# Changes to a minibinder against a Cupriavidus thioesterase

The target is a thioesterase from unclassified Cupriavidus.

Target sequence: MHSTRPTAGPALHIVDVPVRWSDLDADGRVNNVLVLRFAEEARMQWTSVLGTATEVPELMPVVANVGCTFHVPIGYPATLRVSVHCTRIGRSSVDLCFELRDASHPDIHFVTATAVWVWVDKQSGRSAPAPASVRDRCIEALAGREARSEP

Starting binder: VLFEADAYEIFAALINGKEIFKEGNASLYEVDVRGRTYYVLFIQPDKNTFNFHFYSDDDDDFPLFFLERALRR

Folding the sequences together gives this model.
């Protein structure tokens, strides 16, 4: 019922995250706020693979905004396939979208999450250009999304 | 710094955070994470959707409107 078409264009990163029993609330469902932790895991893995901490050791990403829309409750046991997508790239900011799907039944779309990352200089606390590795991947992904969305 | 105080750490701090302001579907919290003050604006427009906005006290994008209302109450 809540199967949605995949986000167009290539994902920046995909990770499978198992739901832990401790993630459940009293109703046997994953706590709403904890789904943002799954998205955080995915985006941190992505930038770890890119090596941003080595590339730009003077910069750090800060979260300016996170959001979440629930389509289907997440139960237990389950493995979440979290895909990371870029929806916008600015000078210092990156808008990310996360699809949390059932790894065993990918047509089941549990959650759409969002995050806005702003890159800042650690010393000054002021915004700074996003790392080149991040920008290049996001530009490439956005170009692919636009091409696919026209047909 | 927010990189060392990731989003999960800030969410955990909200349990002990000081609610400064609440109006309608929006709530503003003051939280302390490792000696630095952050502000969290929580918005829940419906039961299935929520957003958190994170600010430090010297953030240019901090929504002064909500802070002014919170301080006057």
């Amino acid at each position: 019922m809540h199967s949605t078409r995949p986000t167009a264009g290539p994902a920046l990163h995909i990770v499978d995250v198992p739901v832990r029993w401790s993630d459940l609330d009293a109703d046997g469902r994953v706590n709403n706020v904890l789904v943002l932790r799954f998205a955080e895991e995915a985006r941190m893995q992505w930038t770890s693979v890119l090596g941003t901490a080595t590339e730009v050791p003077e910069l750090m990403p800060v979260v300016a905004n996170v959001g979440c829309t629930f389509h289907v409750p997440i139960g237990y046991p389950a493995t979440l396939r979290v895909s990371v997508h870029c929806t916008r790239i600015g000078r210092s900011s990156v808008d990310l979208c996360f699809e949390l799907r059932d790894a065993s039944h990918p047509d089941i779309h549990f959650v759409t999450a969002t995050a806005v990352w702003v890159w800042v200089d650690k010393q000054s606390g002021r915004s700074a250009p996003a790392p080149a590795s991040v920008r290049d991947r996001c530009i490439e992904a956005l170009a692919g999304r636009e091409a696919r969305s026209e047909p | 710094v927010l990189f060392e105080a990731d989003a999960y750490e800030i969410f955990a701090a909200l349990i002990n955070g000081k609610e400064i302001f609440k109006e309608g579907n929006a709530s503003l919290y003051e939280v302390d994470v490792r000696g630095r003050t952050y502000y969290v604006l929580f918005i829940q427009p419906d039961k299935n959707t929520f957003n958190f906005h994170f600010y430090s006290d010297d953030d240019d994008d901090f929504p002064l409107f909500f802070l002014e209302r919170a301080l006057r109450r």

All structures and binding effects described here are computed, and none has been measured.

## Step 1

The binder receives Phe3→Met/Ile15→Pro/Lys47→Pro/Thr49→Ser. Loop residue Phe3 rests on target Met60, strand residue Thr49 grazes target Cys68 and Thr69, and the others make no persistent contact. Predicted binding is unchanged, so the starting design remains the current lead. Met3 adds target Val62 and Ser49 hydrogen-bonds to target Thr69, but binder Phe50 loses target Asn32, perhaps offsetting these gains.

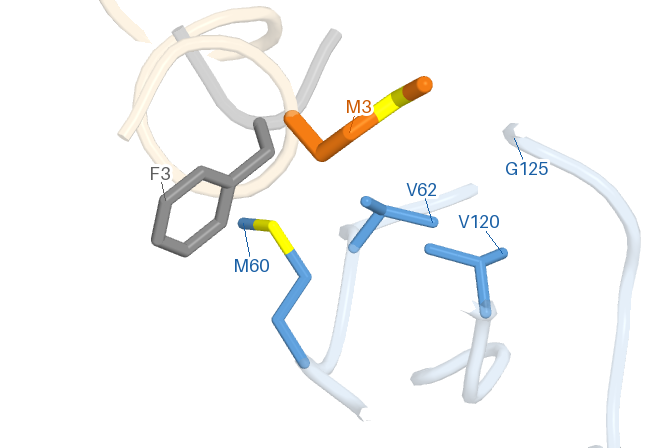
Phe3→Met near target Met60 and Val62, with the old binder overlaid on the new pose (old side chain gray, new orange, target residues blue). Only one of the repeated predictions is pictured each time, with dashes for its possible hydrogen bonds; a bond that most other predictions lack is treated as absent in the text.

## Step 2

The changes are Glu4→Met/Tyr8→Asp/Asn48→Trp/Phe52→Arg. Glu4 brushes target Met60, and helical Tyr8 lies against target Leu34 and Arg37. Asn48 and Phe52 form backbone hydrogen bonds with target Phe70 and Val66, respectively. Computed binding goes down, and no reliable pose emerges. Placing charged arginine where Phe52 covered the nonpolar Val66 is one plausible cause.

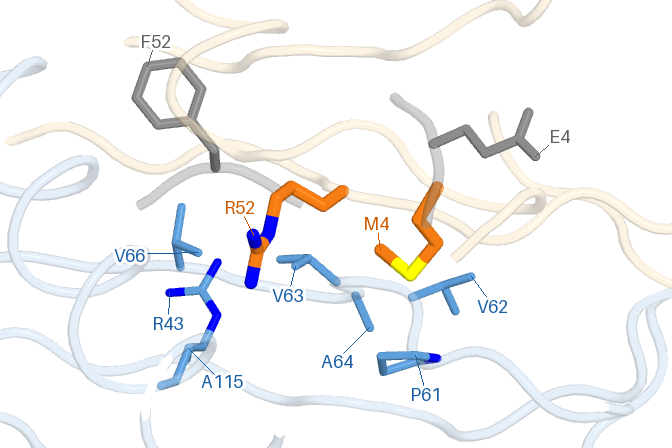
Phe52→Arg/Glu4→Met overlaid on the earlier pose, near target Val62, Ala64 and Val66.

## Step 3

Tyr8→Phe/Phe11→Trp/Asn48→Met/Asn51→Asp revisits positions 8 and 48. It also alters helical Phe11, which touches target Val33, and Asn51, which skims the target strand from Asn65 to Gly67. The variant scores below the current lead, with its placement uncertain. Tryptophan may be too bulky at position 11, although no single change is isolated.

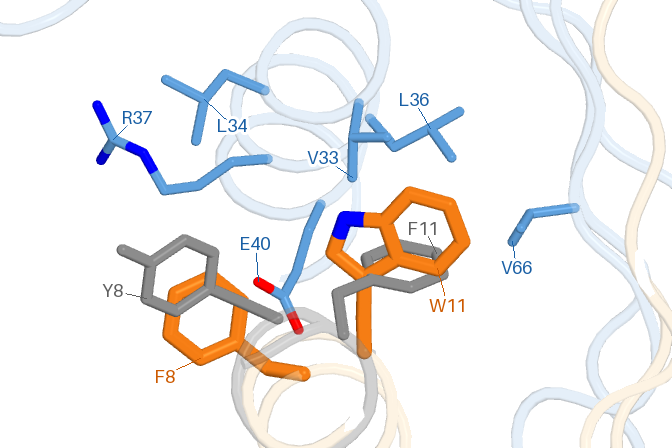
Tyr8→Phe/Phe11→Trp overlaid on the earlier pose, near target Val33, Leu34 and Arg37.

## Step 4

Tyr8→Arg/Phe11→Met/Asn48→Phe replaces the helix residues facing target Val33, Leu34 and Arg37, and the loop residue bonded to target Phe70. Predicted binding is improved, and this becomes the current lead. In a shifted pose, Arg8 forms a salt bridge with target Glu40, despite the like charge of target Arg37 nearby. Met11 only grazes Val33, while Phe48 keeps the backbone bond. Binder Ala7 now meets target Val63, and binder Thr49 hydrogen-bonds to target Thr69. The charge pairing and repositioning may both help.

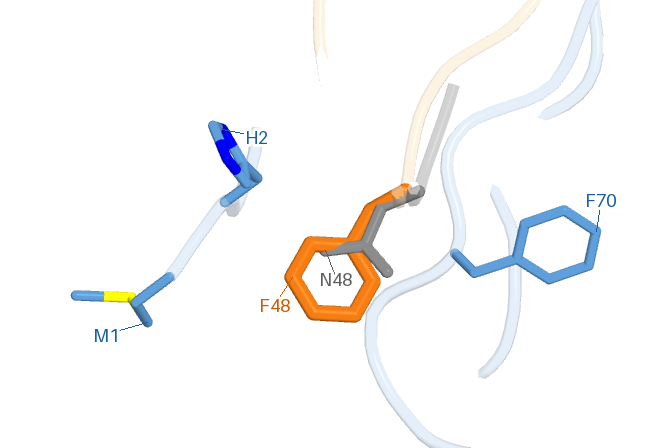
Asn48→Phe with target Met1, His2 and Phe70.

## Step 5

Next comes Phe3→Leu/Phe48→Arg/Phe52→Met/Phe54→Gln. Phe3 lightly contacts target Val62, Val63 and Gly125, and Phe48 bonds to target Phe70. On the binder strand, Phe52 covers target Val66, and Phe54 covers target Val63, Ala64 and Val66. Predicted binding is sharply reduced, leaving no dependable pose. Removing both strand rings probably strips the cover from a nonpolar patch.

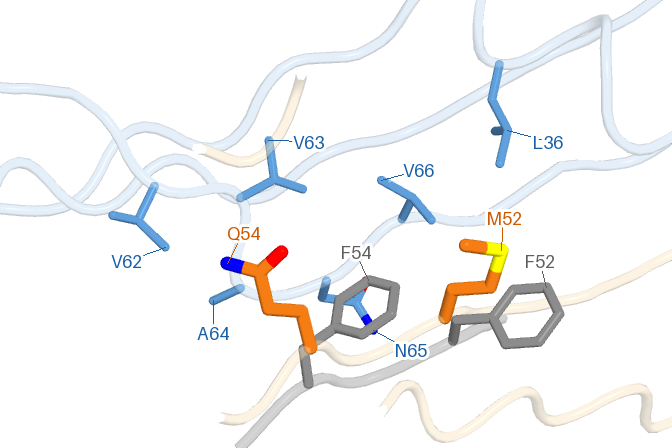
Phe52→Met/Phe54→Gln beside target Val63, Ala64 and Val66.

## Step 6

Phe3→Ala/Asn51→Arg/His53→Asn/Phe54→Ala again alters Phe3 and Phe54, along with Asn51, which lies on target Gly67, and His53, which lies on target Asn65. The result scores far below the current lead and cannot be positioned reliably. Phe52 is intact this time, so suspicion falls on position 54, where a methyl group can hardly replace a ring.

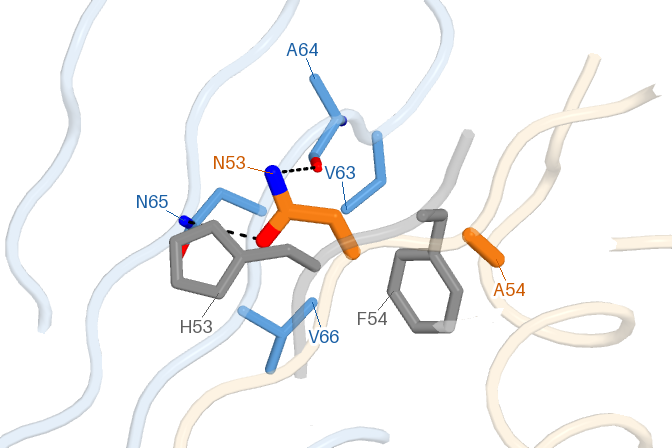
Phe54→Ala/His53→Asn along the target strand from Val63 to Val66.

## Step 7

The set is Met11→Val/Phe48→Asn/Asn51→His/Phe52→Tyr. These residues sit at target Val33, Phe70, Gly67 and Val66, respectively. Computed binding goes up, and the changes are carried forward. The pose moves again: Val11 meets target Leu36, Asn48 both bonds to and rests on Phe70, and binder Val1 reaches target Val62 through Ala64. His51 makes only glancing contact. Tyr52 keeps its hold on Val66 and adds a hydrogen bond to target Asn32, a likely benefit of adding a hydroxyl while retaining the ring.

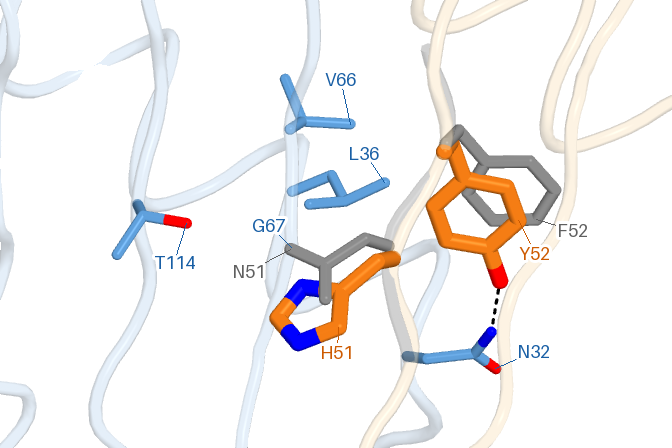
Phe52→Tyr/Asn51→His near target Asn32, Val66 and Gly67.

## Step 8

In Asp6→Lys/Arg8→Tyr, loop residue Asp6 has no lasting contact, whereas Arg8 lies on target Arg37 and forms a salt bridge with target Glu40. The pair scores above the current lead and replaces it. Tyr8 spreads across target Val33, Leu36, Arg37 and Glu40, and Lys6 also touches Glu40, while binder Val1 disengages. Broad packing may outweigh the lost salt bridge, and lysine probably suits the acidic neighbor better than aspartate does.

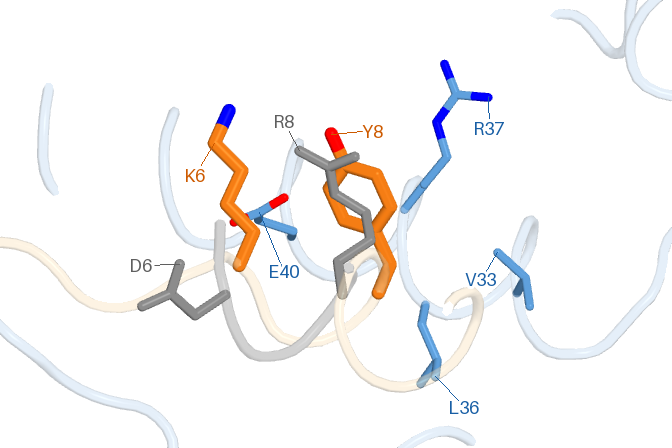
Arg8→Tyr/Asp6→Lys facing target Val33, Leu36, Arg37 and Glu40.

## Step 9

The binder takes Leu2→Asp/Ala7→Gln/Tyr8→Ile/Phe50→Tyr. Leu2 has no stable partner, Ala7 touches target Val63 and Val66, Tyr8 spans the target helix, and strand residue Phe50 contacts target Asn32, Cys68 and Phe70. Predicted binding is reduced. Gln7 loses Val66, Ile8 reaches only target Leu36 and Arg37, and binder Lys6 leaves target Glu40. Tyr50 keeps the same partners, so the visible losses point toward weaker helix packing.

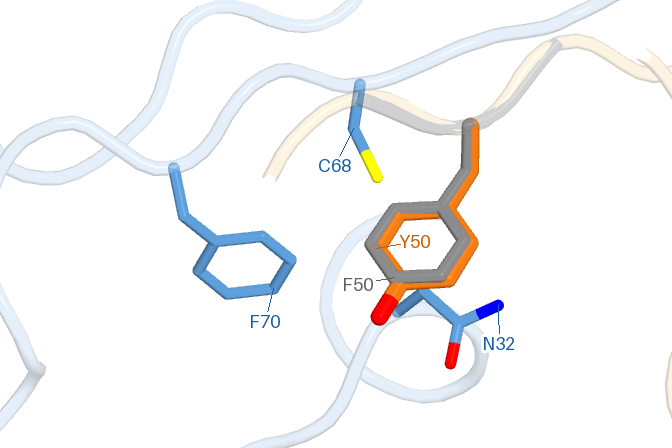
Phe50→Tyr among target Asn32, Cys68 and Phe70.

## Step 10

Phe50→Trp/Asp60→Arg/Arg73→Gln alters the same ring and two loop residues: Asp60, which brushes target Arg126, and Arg73, which has no regular contact. Computed binding goes down. Trp50 loses target Asn32, and binder Tyr52 loses target Leu36, suggesting that the larger ring fits poorly. Arg60 hydrogen-bonds to the backbone of target Ser124 but brings a like charge toward Arg126.

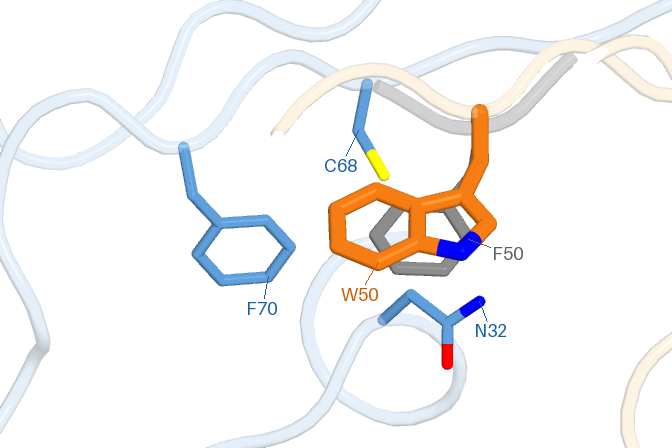
Phe50→Trp beside target Asn32, Cys68 and Phe70.

## Step 11

Phe3→Ile/Thr49→Ser affects the ring on target Met60 and a light contact with target Cys68 and Thr69. Predicted binding stays level, and the current lead stands. Ile3 loses contact, but binder Glu4 takes over at Met60 and Ser49 hydrogen-bonds to Thr69. These exchanges may balance out.

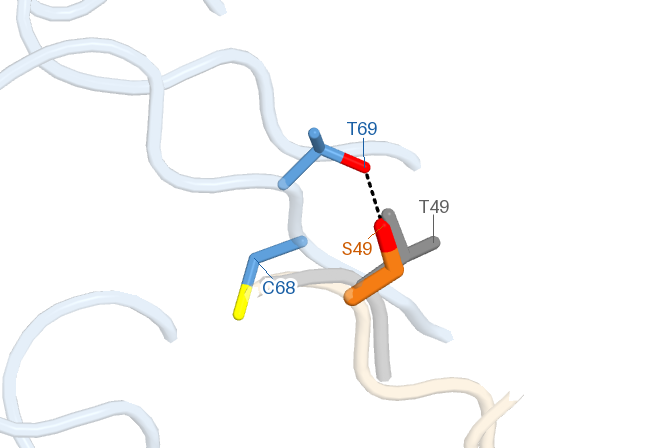
Thr49→Ser next to target Cys68 and Thr69.

## Step 12

This step applies Glu4→Asp/Tyr8→His/Val11→Ile/Tyr52→His. Glu4 has no steady partner, Tyr8 covers the target helix, and Val11 touches target Leu36. Tyr52 bonds to target Asn32 and rests on Leu36 and target Val66. The variant scores below the current lead. His52 keeps only its backbone bond, and Ile11 makes faint contacts. His8 hydrogen-bonds to target Glu40 but packs only against target Arg37. The smaller, more polar rings probably cover too little surface.

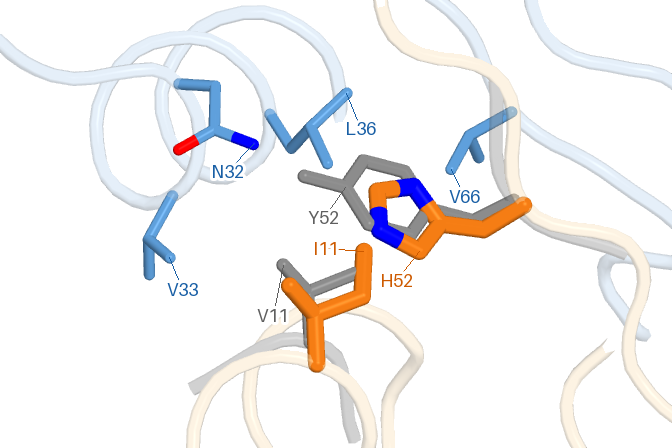
Tyr52→His/Val11→Ile near target Asn32, Val33, Leu36 and Val66.

## Step 13

Phe3→Ile/His53→Phe replaces the residues on target Met60 and Asn65. Computed binding is essentially unchanged, and neither change is adopted. Ile3 skims target Val62 and Val63, while Phe53 lies on Asn65 as histidine did, suggesting that either ring serves there.

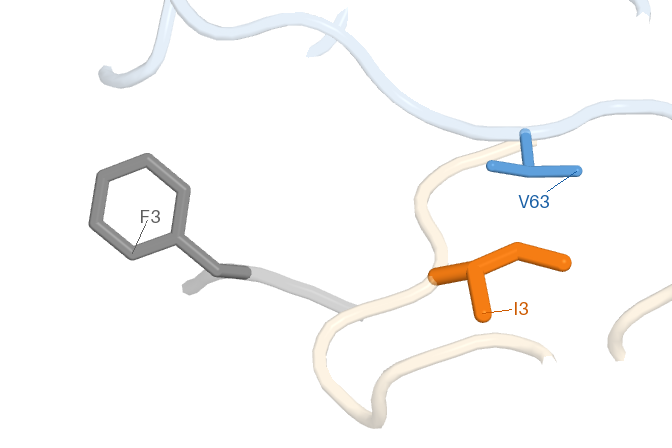
Phe3→Ile near target Val63, with the old binder overlaid on the new pose.

## Step 14

The changes are Lys6→Arg/Phe50→Tyr/Tyr52→Phe/Phe54→Leu. Lys6 touches target Glu40, Phe50 and Tyr52 both engage target Asn32, and Phe54 lies on target Val63, Asn65 and Val66. Predicted binding is greatly reduced. Arg6 gains a salt bridge with Glu40, but Tyr50 and Phe52 both lose Asn32, Leu54 retains only its backbone bond, and binder Tyr8 slips off target Leu36 and Glu40. The strand's backbone bonds persist, which implies that they need side-chain packing to support them.

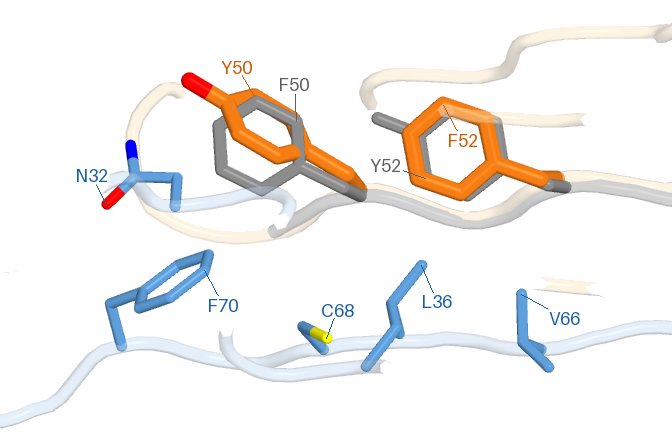
Phe50→Tyr/Tyr52→Phe near target Asn32, Val66, Cys68 and Phe70.

## Step 15

Val1→Ser/Ala5→Val/Tyr8→Met/His53→Phe combines two loop residues lacking stable contacts with Tyr8, on the target helix, and His53, on target Asn65. Predicted binding is improved, making this the current lead. Met8 lies along target Leu36, Arg37 and Glu40, and Phe53 stays on Asn65. Although Ser1 and Val5 remain unengaged, binder Leu2 gains target Val62 and binder Phe3 gains target Gly125. Binder Val11 moves to target Val33, and binder Lys6 leaves Glu40. Flexible methionine may let this region settle better, but the contacts do not single out a cause.

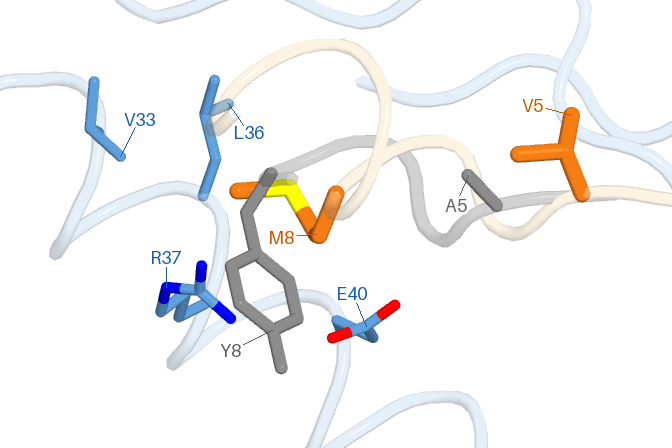
Tyr8→Met/Ala5→Val with target Val33, Leu36, Arg37 and Glu40.

## Step 16

In Ala12→Ile/Asn48→Ser/Phe53→Gln/Phe54→Arg, the original residues graze target Arg37, bond to target Phe70, rest on target Asn65 and cover target Val63 and Val66, respectively. Computed binding goes down steeply, and no trustworthy pose remains. Arginine at position 54 would put a charge against the valines, a likely contributor.

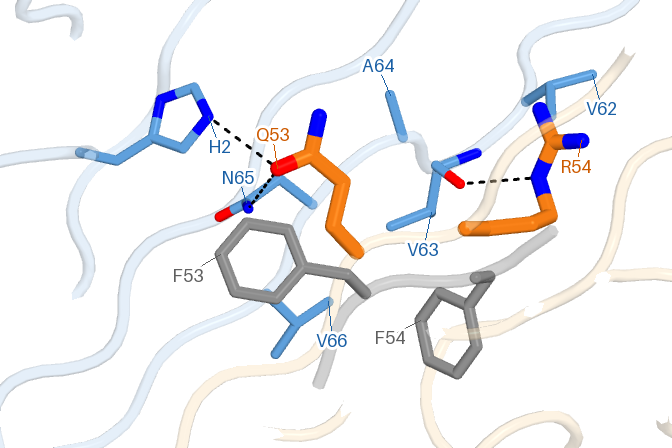
Phe54→Arg/Phe53→Gln along the target strand from Val62 to Val66.

## Final design

The best design comes from step 15 and scores far above the start, with a confidently predicted interface. Its net changes are Val1→Ser/Ala5→Val/Asp6→Lys/Tyr8→Met/Phe11→Val/Asn51→His/Phe52→Tyr/His53→Phe.

Final binder: SLFEVKAMEIVAALINGKEIFKEGNASLYEVDVRGRTYYVLFIQPDKNTFHYFFYSDDDDDFPLFFLERALRR

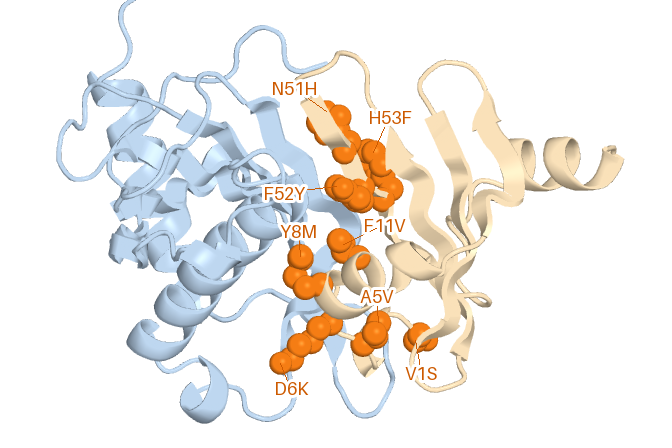
The final complex, with the target pale blue, the binder pale orange and side chains differing from the start as orange spheres.

## What the predictions favor

The predictions favor strand pairing, with binder residues 48, 50, 52 and 54 making backbone hydrogen bonds to target Phe70, Cys68, Val66 and Ala64. Aromatic side chains complete the fit: phenylalanine at 50 against target Cys68 and Phe70, tyrosine at 52 covering target Val66 and bonding to target Asn32, and phenylalanine at 54 over the target valines. Every large predicted loss includes replacement of Phe54, though always alongside other changes.

On the binder helix, the preference is for small nonpolar residues at 7 and 11, and a long side chain at 8, such as methionine or tyrosine, reaching across target Leu36, Arg37 and Glu40. Binder positions 3, 49 and 53 appear more tolerant.

The models argue against nonaromatic residues at 54, enlarging Phe50, shrinking or charging residue 52, shorter side chains at 8, and trading strand packing for a salt bridge.